# Designing a minibinder against a hemerythrin-like protein

The target is a hemerythrin-like domain-containing protein from Gammaproteobacteria.

Target sequence: MKMQWTDEYEIGIGVIDGQHQRIVEYINRIDDFEQSGDQEAMNDVLASLVDYTLSHFAFEEALMEDVGYQELAEHKLTHDSFRRQIERLKARHDQGEKVAVELSEMLLTWLLKHIMTDDQSYAPQVRKQLLTTPMQEQKNWVRRATERFFS

Starting binder: MSSSFEKFKFSGGMSRDLLFMMAVAYELIEILIARSGPNDPKVQTAISLFDTAQDYADDNDDDDDDEFYEFMESLLPFLFDLMLEMKRRRS

Here is the predicted structure of the unmutated complex.
Amino acid sequence: MKMQWTDEYEIGIGVIDGQHQRIVEYINRIDDFEQSGDQEAMNDVLASLVDYTLSHFAFEEALMEDVGYQELAEHKLTHDSFRRQIERLKARHDQGEKVAVELSEMLLTWLLKHIMTDDQSYAPQVRKQLLTTPMQEQKNWVRRATERFFS
Amino acid sequence: MSSSFEKFKFSGGMSRDLLFMMAVAYELIEILIARSGPNDPKVQTAISLFDTAQDYADDNDDDDDDEFYEFMESLLPFLFDLMLEMKRRRS
Repeated sequence: MKMQWTDEYEIGIGVIDGQHQRIVEYINRIDDFEQSGDQEAMNDVLASLVDYTLSHFAFEEALMEDVGYQELAEHKLTHDSFRRQIERLKARHDQGEKVAVELSEMLLTWLLKHIMTDDQSYAPQVRKQLLTTPMQEQKNWVRRATERFFS
Repeated sequence: MSSSFEKFKFSGGMSRDLLFMMAVAYELIEILIARSGPNDPKVQTAISLFDTAQDYADDNDDDDDDEFYEFMESLLPFLFDLMLEMKRRRS
């Protein structure tokens, strides 16, 4: 399943928009490796897709925390629900099942809806904070969000 | 604190989004250096790309923010990928 990224999915936060595009690039690469049958490359890209997606959730949550987004708890529930689905697929993968295409299709469907609803909802508050936050506080934001991604 | 953030002069042509993207890129590279050392070829590539980003930021032509933005949109995912690659090597 190949998807071409367009500007309609951008929320206006360049770091996040780039992360979303990268996730879609991983999803498209899974389709390529499915056709080639290279299972070792498929396992590598699946691991990268999972790690990037989970780290992306953590980065978004850190931004929402720092701006005091009032609906953070509800937004996190959508991430937690998807995290649990990933964990179930990982358990099946550990038992030898081929789950990469299933995960990529599930993630693409979920991600596009999530971007256009839940992410659009928080984006204005983060964009406003970027315009008004003193540079020193912005450095602290960056450190906290980046560390969350890497954790 | 790195002085590279202090080198950015806030101008009418540079958006706060671009500044935020630069700050994230810098932090990612600091982590990469701490984890892999400055001599790692992928770290050296990342530093070279950040130098290119700084050249965009230092350019007096404020109308070129679209090229700068596009560059940062490609640089940041690359840096995040490197971080995840290093995280996997350490786990």

All structures here are computed, and the effect of each substitution is judged from a model's rating of the interface, not from measurement.

## Helix 1 and helix 3 of the binder

Step 1 is Ala23Met, in helix 1, where the alanine touches the target's Val142. The variant is predicted to bind better and becomes the parent sequence. Methionine reaches the target's Gln138 and Lys139 as well as Val142, so its length probably covers surface that a methyl group leaves open.

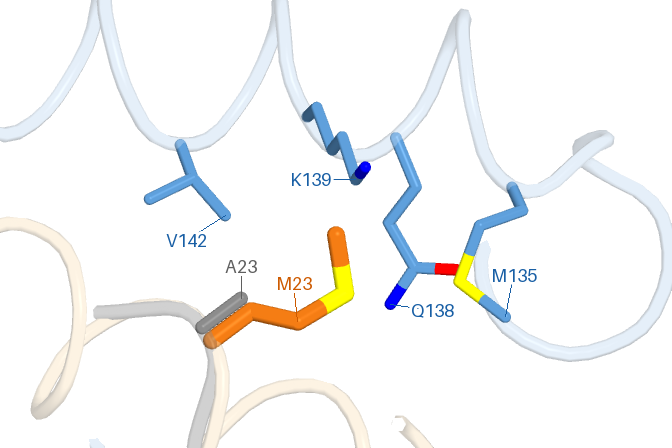
Ala23Met near the target's Met135, Gln138, Lys139 and Val142, with the old side chain gray, the new one orange and target residues blue. Dashes in these pictures mark polar contacts in a single prediction; only those that persist from model to model count as bonds in the text.

Step 2 is Met23Ile+Leu84Phe. Met23 lies against the target's Gln138, Lys139 and Val142, and Leu84, in helix 3, against its Asp51, Tyr52 and Phe149. The pair scores below the parent sequence. Both new residues keep these partners, and Phe84 adds Ser55, but the binder's Arg16 loses its packing with Leu130, and its Phe80 with Phe59. The stiffer side chains may disturb the fit, though neither can be blamed individually.

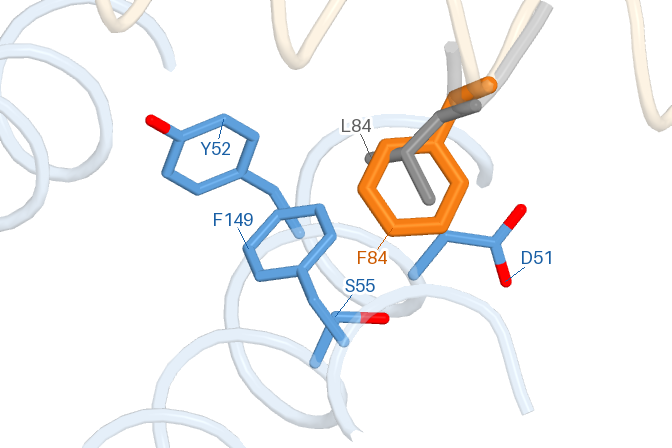
Leu84Phe among the target's Asp51, Tyr52, Ser55 and Phe149.

Step 3, Leu28His, changes a helix 1 residue that rests on the target's Thr146 and Phe150. The result is a poorer predicted binder. Histidine keeps only Thr146, and several contacts elsewhere disappear. A polar ring likely suits this largely nonpolar patch less well than leucine does.

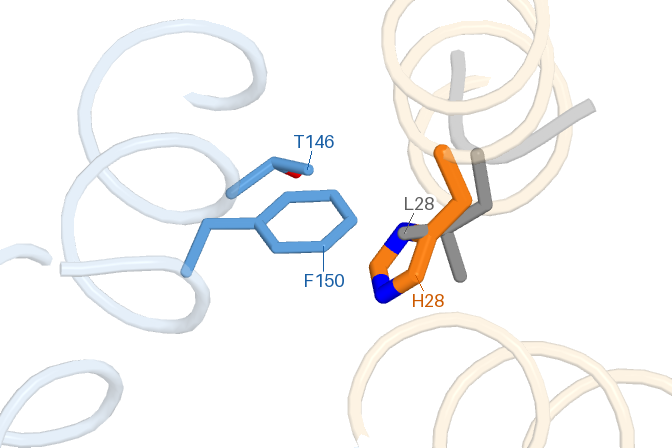
Leu28His beside the target's Thr146 and Phe150.

Step 4 is Asp81Glu, in helix 3. The aspartate forms a salt bridge with the target's Arg22, hydrogen-bonds to Tyr26 and touches Tyr52. Predicted binding is about the same, so Asp81 stays. Glutamate keeps both polar interactions and leans on Arg22 instead of Tyr52, suggesting that the carboxylate matters more than its reach.

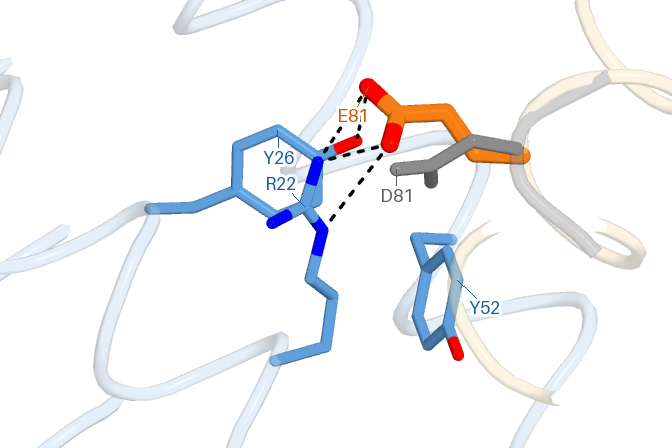
Asp81Glu with the target's Arg22, Tyr26 and Tyr52.

In step 5, Phe80Lys replaces a helix 3 ring surrounded by the target's Val15, Gln19, Tyr52, Phe59 and Phe149. This variant is predicted to bind far more weakly. Lysine still touches Tyr52 and Phe149, and hydrogen-bonds to Ser55 and the Phe149 backbone, but gives up Val15, Gln19 and Phe59. These bonds apparently cannot make up for removing the ring and putting a charge in a hydrophobic pocket.

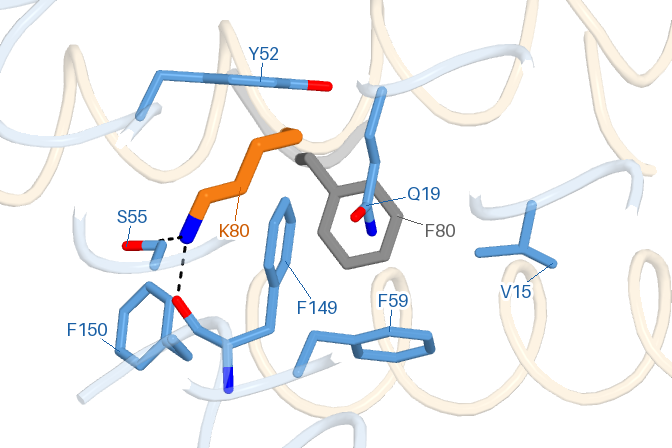
Phe80Lys amid the target's Val15, Gln19, Tyr52, Ser55, Phe59 and Phe149.

## The Leu130 patch and the binder's second helix

Step 6 is Arg16Pro, in helix 1. The arginine packs against the target's Leu130 and Leu131, and hydrogen-bonds to Gln138 and the backbones of Leu130 and Thr133. The variant is superior by the score, and Pro16 joins the parent sequence. Proline keeps both leucine contacts but none of the hydrogen bonds, so the contacts alone do not explain the gain. Proline is often comfortable at the start of a helix and may steady this one.

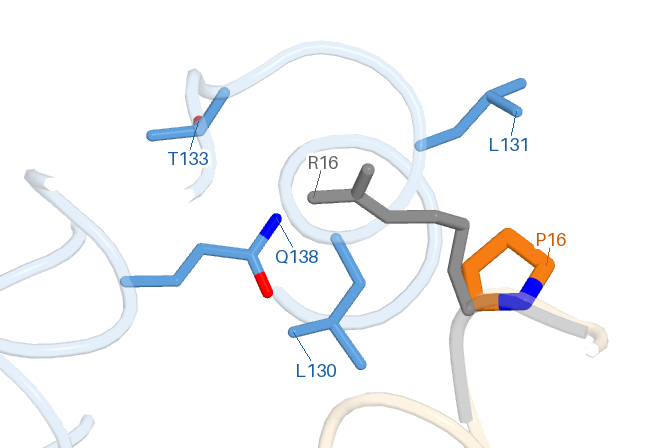
Arg16Pro near the target's Leu130, Leu131, Thr133 and Gln138.

Step 7, Phe50Leu, alters a helix 2 residue with no stable contact with the target. The prediction is essentially unchanged, and Phe50 is retained. Leucine also stays clear of the target, which probably explains the indifference. Elsewhere, the binder's Phe5 replaces Phe10 against the target's Lys139.

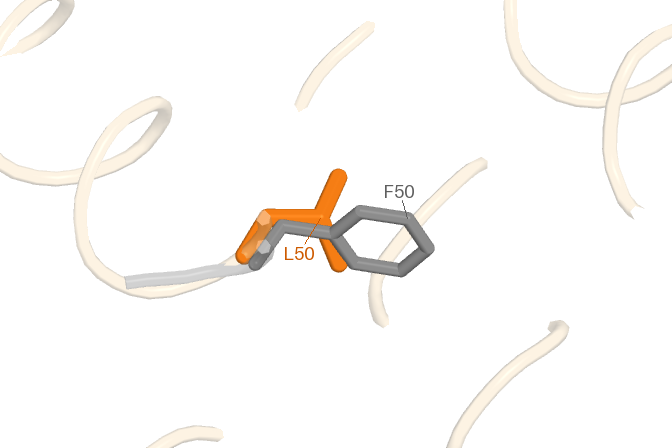
Phe50Leu, with no target residue close enough to be drawn.

## Around the target's Val15 and Arg22

Step 8 is Phe20Leu+Leu28Met, both in helix 1. Phe20 spans the target's Val15, Leu130 and Val142, while Leu28 now touches only Thr146. The combination is predicted to bind worse. Met28 keeps Thr146, but Leu20 falls short of Val142. Although the binder's Met23 gains contact with Val142 and Met135, the missing ring is a plausible cause. A contribution from Met28 cannot be excluded.

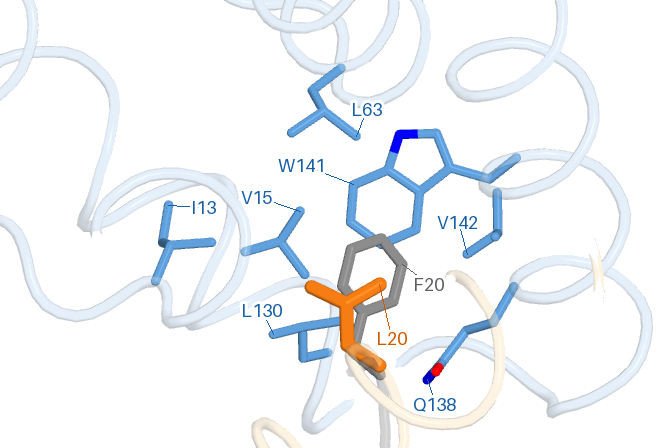
Phe20Leu among target residues including Val15, Leu130, Trp141 and Val142.

Step 9, Phe20Asn+Asp81Phe, changes the same ring along with the aspartate that engages the target's Arg22, Tyr26 and Tyr52. It scores far below the parent sequence. No reliable placement of the binder emerges, so there are no new contacts to interpret. A polar residue on a hydrophobic patch and the removal of a salt bridge could each be costly, and their effects cannot be separated.

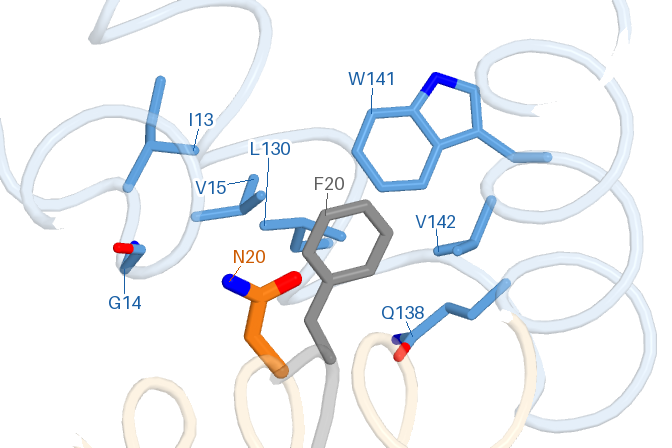
Phe20Asn with target residues including Val15, Leu130, Trp141 and Val142.

Step 10 is Glu73Gln+Pro77Asn, in helix 3. Glu73 sits near the target's Glu10 and Asp17, which share its negative charge, and Pro77 touches Gly18 and Arg22. The pair is predicted to bind more tightly, and both substitutions enter the parent sequence. Gln73 hydrogen-bonds to the target's Gly14 backbone, while Asn77 only grazes Gly18 and Arg22. The binder's Tyr69, Met83 and Lys87 gain contacts with Gly14, Phe149 and Ser55, respectively. Relief of repulsion may help, as may removing a proline from within a helix, but neither substitution is tested alone.

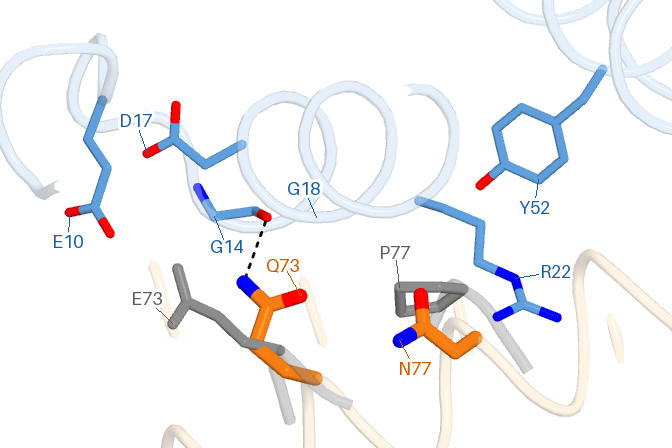
Glu73Gln+Pro77Asn near the target's Glu10, Gly14, Asp17, Gly18 and Arg22.

## The edges of the interface

Step 11, Met86Val, shortens a helix 3 side chain that touches the target's Phe150. It scores about level with the parent sequence and is not kept. Valine still reaches Phe150, so a smaller nonpolar group seems sufficient. The binder's Met23 also gains contacts, without evident benefit.

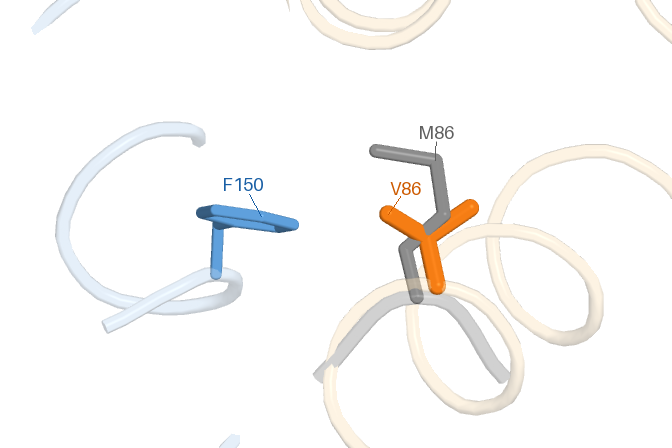
Met86Val next to the target's Phe150.

Step 12 is Lys9Leu, in a loop where the lysine has no lasting contact with the target. Predicted binding hardly moves, and Lys9 remains. Leucine meets the target's Met135, and the binder's Glu6 forms a salt bridge with Lys139. Contacts from a possibly mobile segment may simply add little.

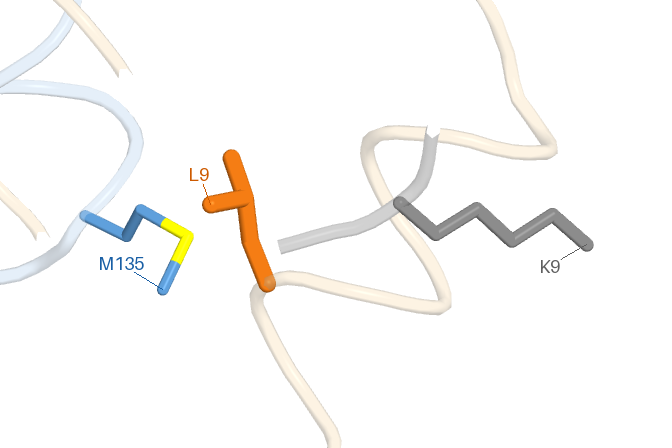
Lys9Leu beside the target's Met135, with the old binder superimposed on the new pose.

Step 13 revisits Asp81Glu in the current parent sequence, where the aspartate bonds to the target's Arg22 and Tyr26. Again the prediction shows no real difference, and Asp81 stays. Glutamate preserves both interactions and adds packing against Arg22, supporting the inference that either acid serves.

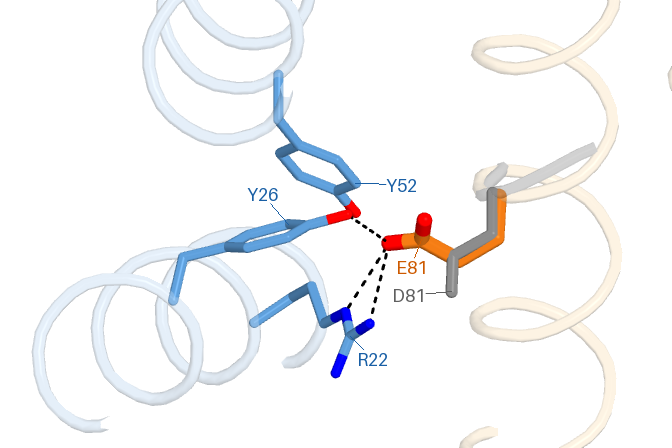
Asp81Glu alongside the target's Arg22, Tyr26 and Tyr52.

Step 14 is Lys9Leu+Lys42Glu. Neither the loop lysine nor Lys42, in helix 2, engages the target consistently. The variant is comparable by the score and is set aside. The Met135 contact and Glu6 salt bridge of step 12 return, while Glu42 finds no stable partner, which probably explains why reversing that charge matters little.

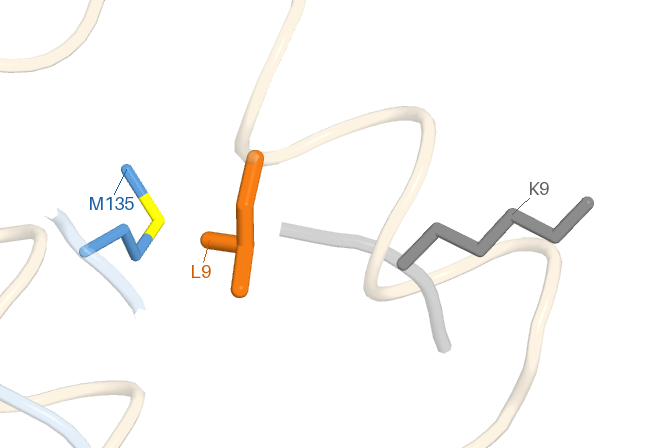
Lys9Leu against the target's Met135, with the old binder overlaid on the new pose.

Step 15, Arg90Leu, changes a loop residue that packs against the target's Phe150 and hydrogen-bonds to its backbone. Predicted binding is much as before, so Arg90 is kept. Leucine retains the packing without the hydrogen bond, and the binder's Lys87 loses its bond to the Phe149 backbone. These peripheral bonds appear dispensable.

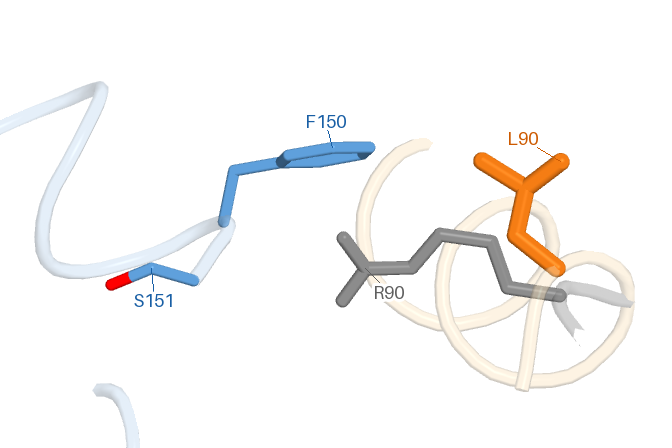
Arg90Leu near the target's Phe150 and Ser151.

## What the target asks of a binder

The best design carries Arg16Pro+Ala23Met+Glu73Gln+Pro77Asn and is predicted to bind far better than the starting binder, with a confidently modelled interface.

Final sequence: MSSSFEKFKFSGGMSPDLLFMMMVAYELIEILIARSGPNDPKVQTAISLFDTAQDYADDNDDDDDDEFYEFMQSLLNFLFDLMLEMKRRRS

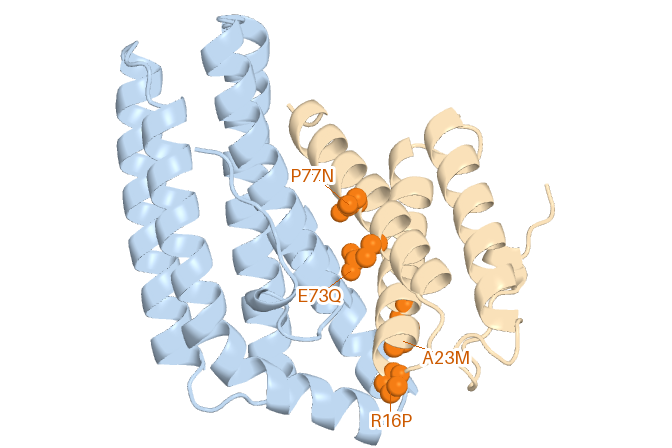
The final complex, with the target pale blue, the binder pale orange and side chains that differ from the start as orange spheres.

The predictions favor a nonpolar face built from helices 1 and 3. Its clearest anchor is the binder's Phe80, in the pocket around the target's Val15, Tyr52, Phe59 and Phe149. The binder's Phe20, spanning Val15, Leu130 and Val142, also appears to need its ring, although it is only ever changed alongside another residue. Methionine is preferred to alanine at binder position 23, proline to arginine at 16, and leucine to histidine at 28.

Among polar groups, the predictions accept either acid at binder position 81, facing the target's Arg22 and Tyr26. They favor Gln73 and Asn77 together, a pairing that takes a negative charge away from the target's Glu10 and Asp17. The substitutions tried at binder positions 9, 42, 50, 86 and 90 make little difference.

The changes to avoid, by these predictions, are lysine in the Phe80 pocket, histidine at 28, Ile23 together with Phe84, and the combinations that remove the Phe20 ring, especially the one that also removes the acid at 81.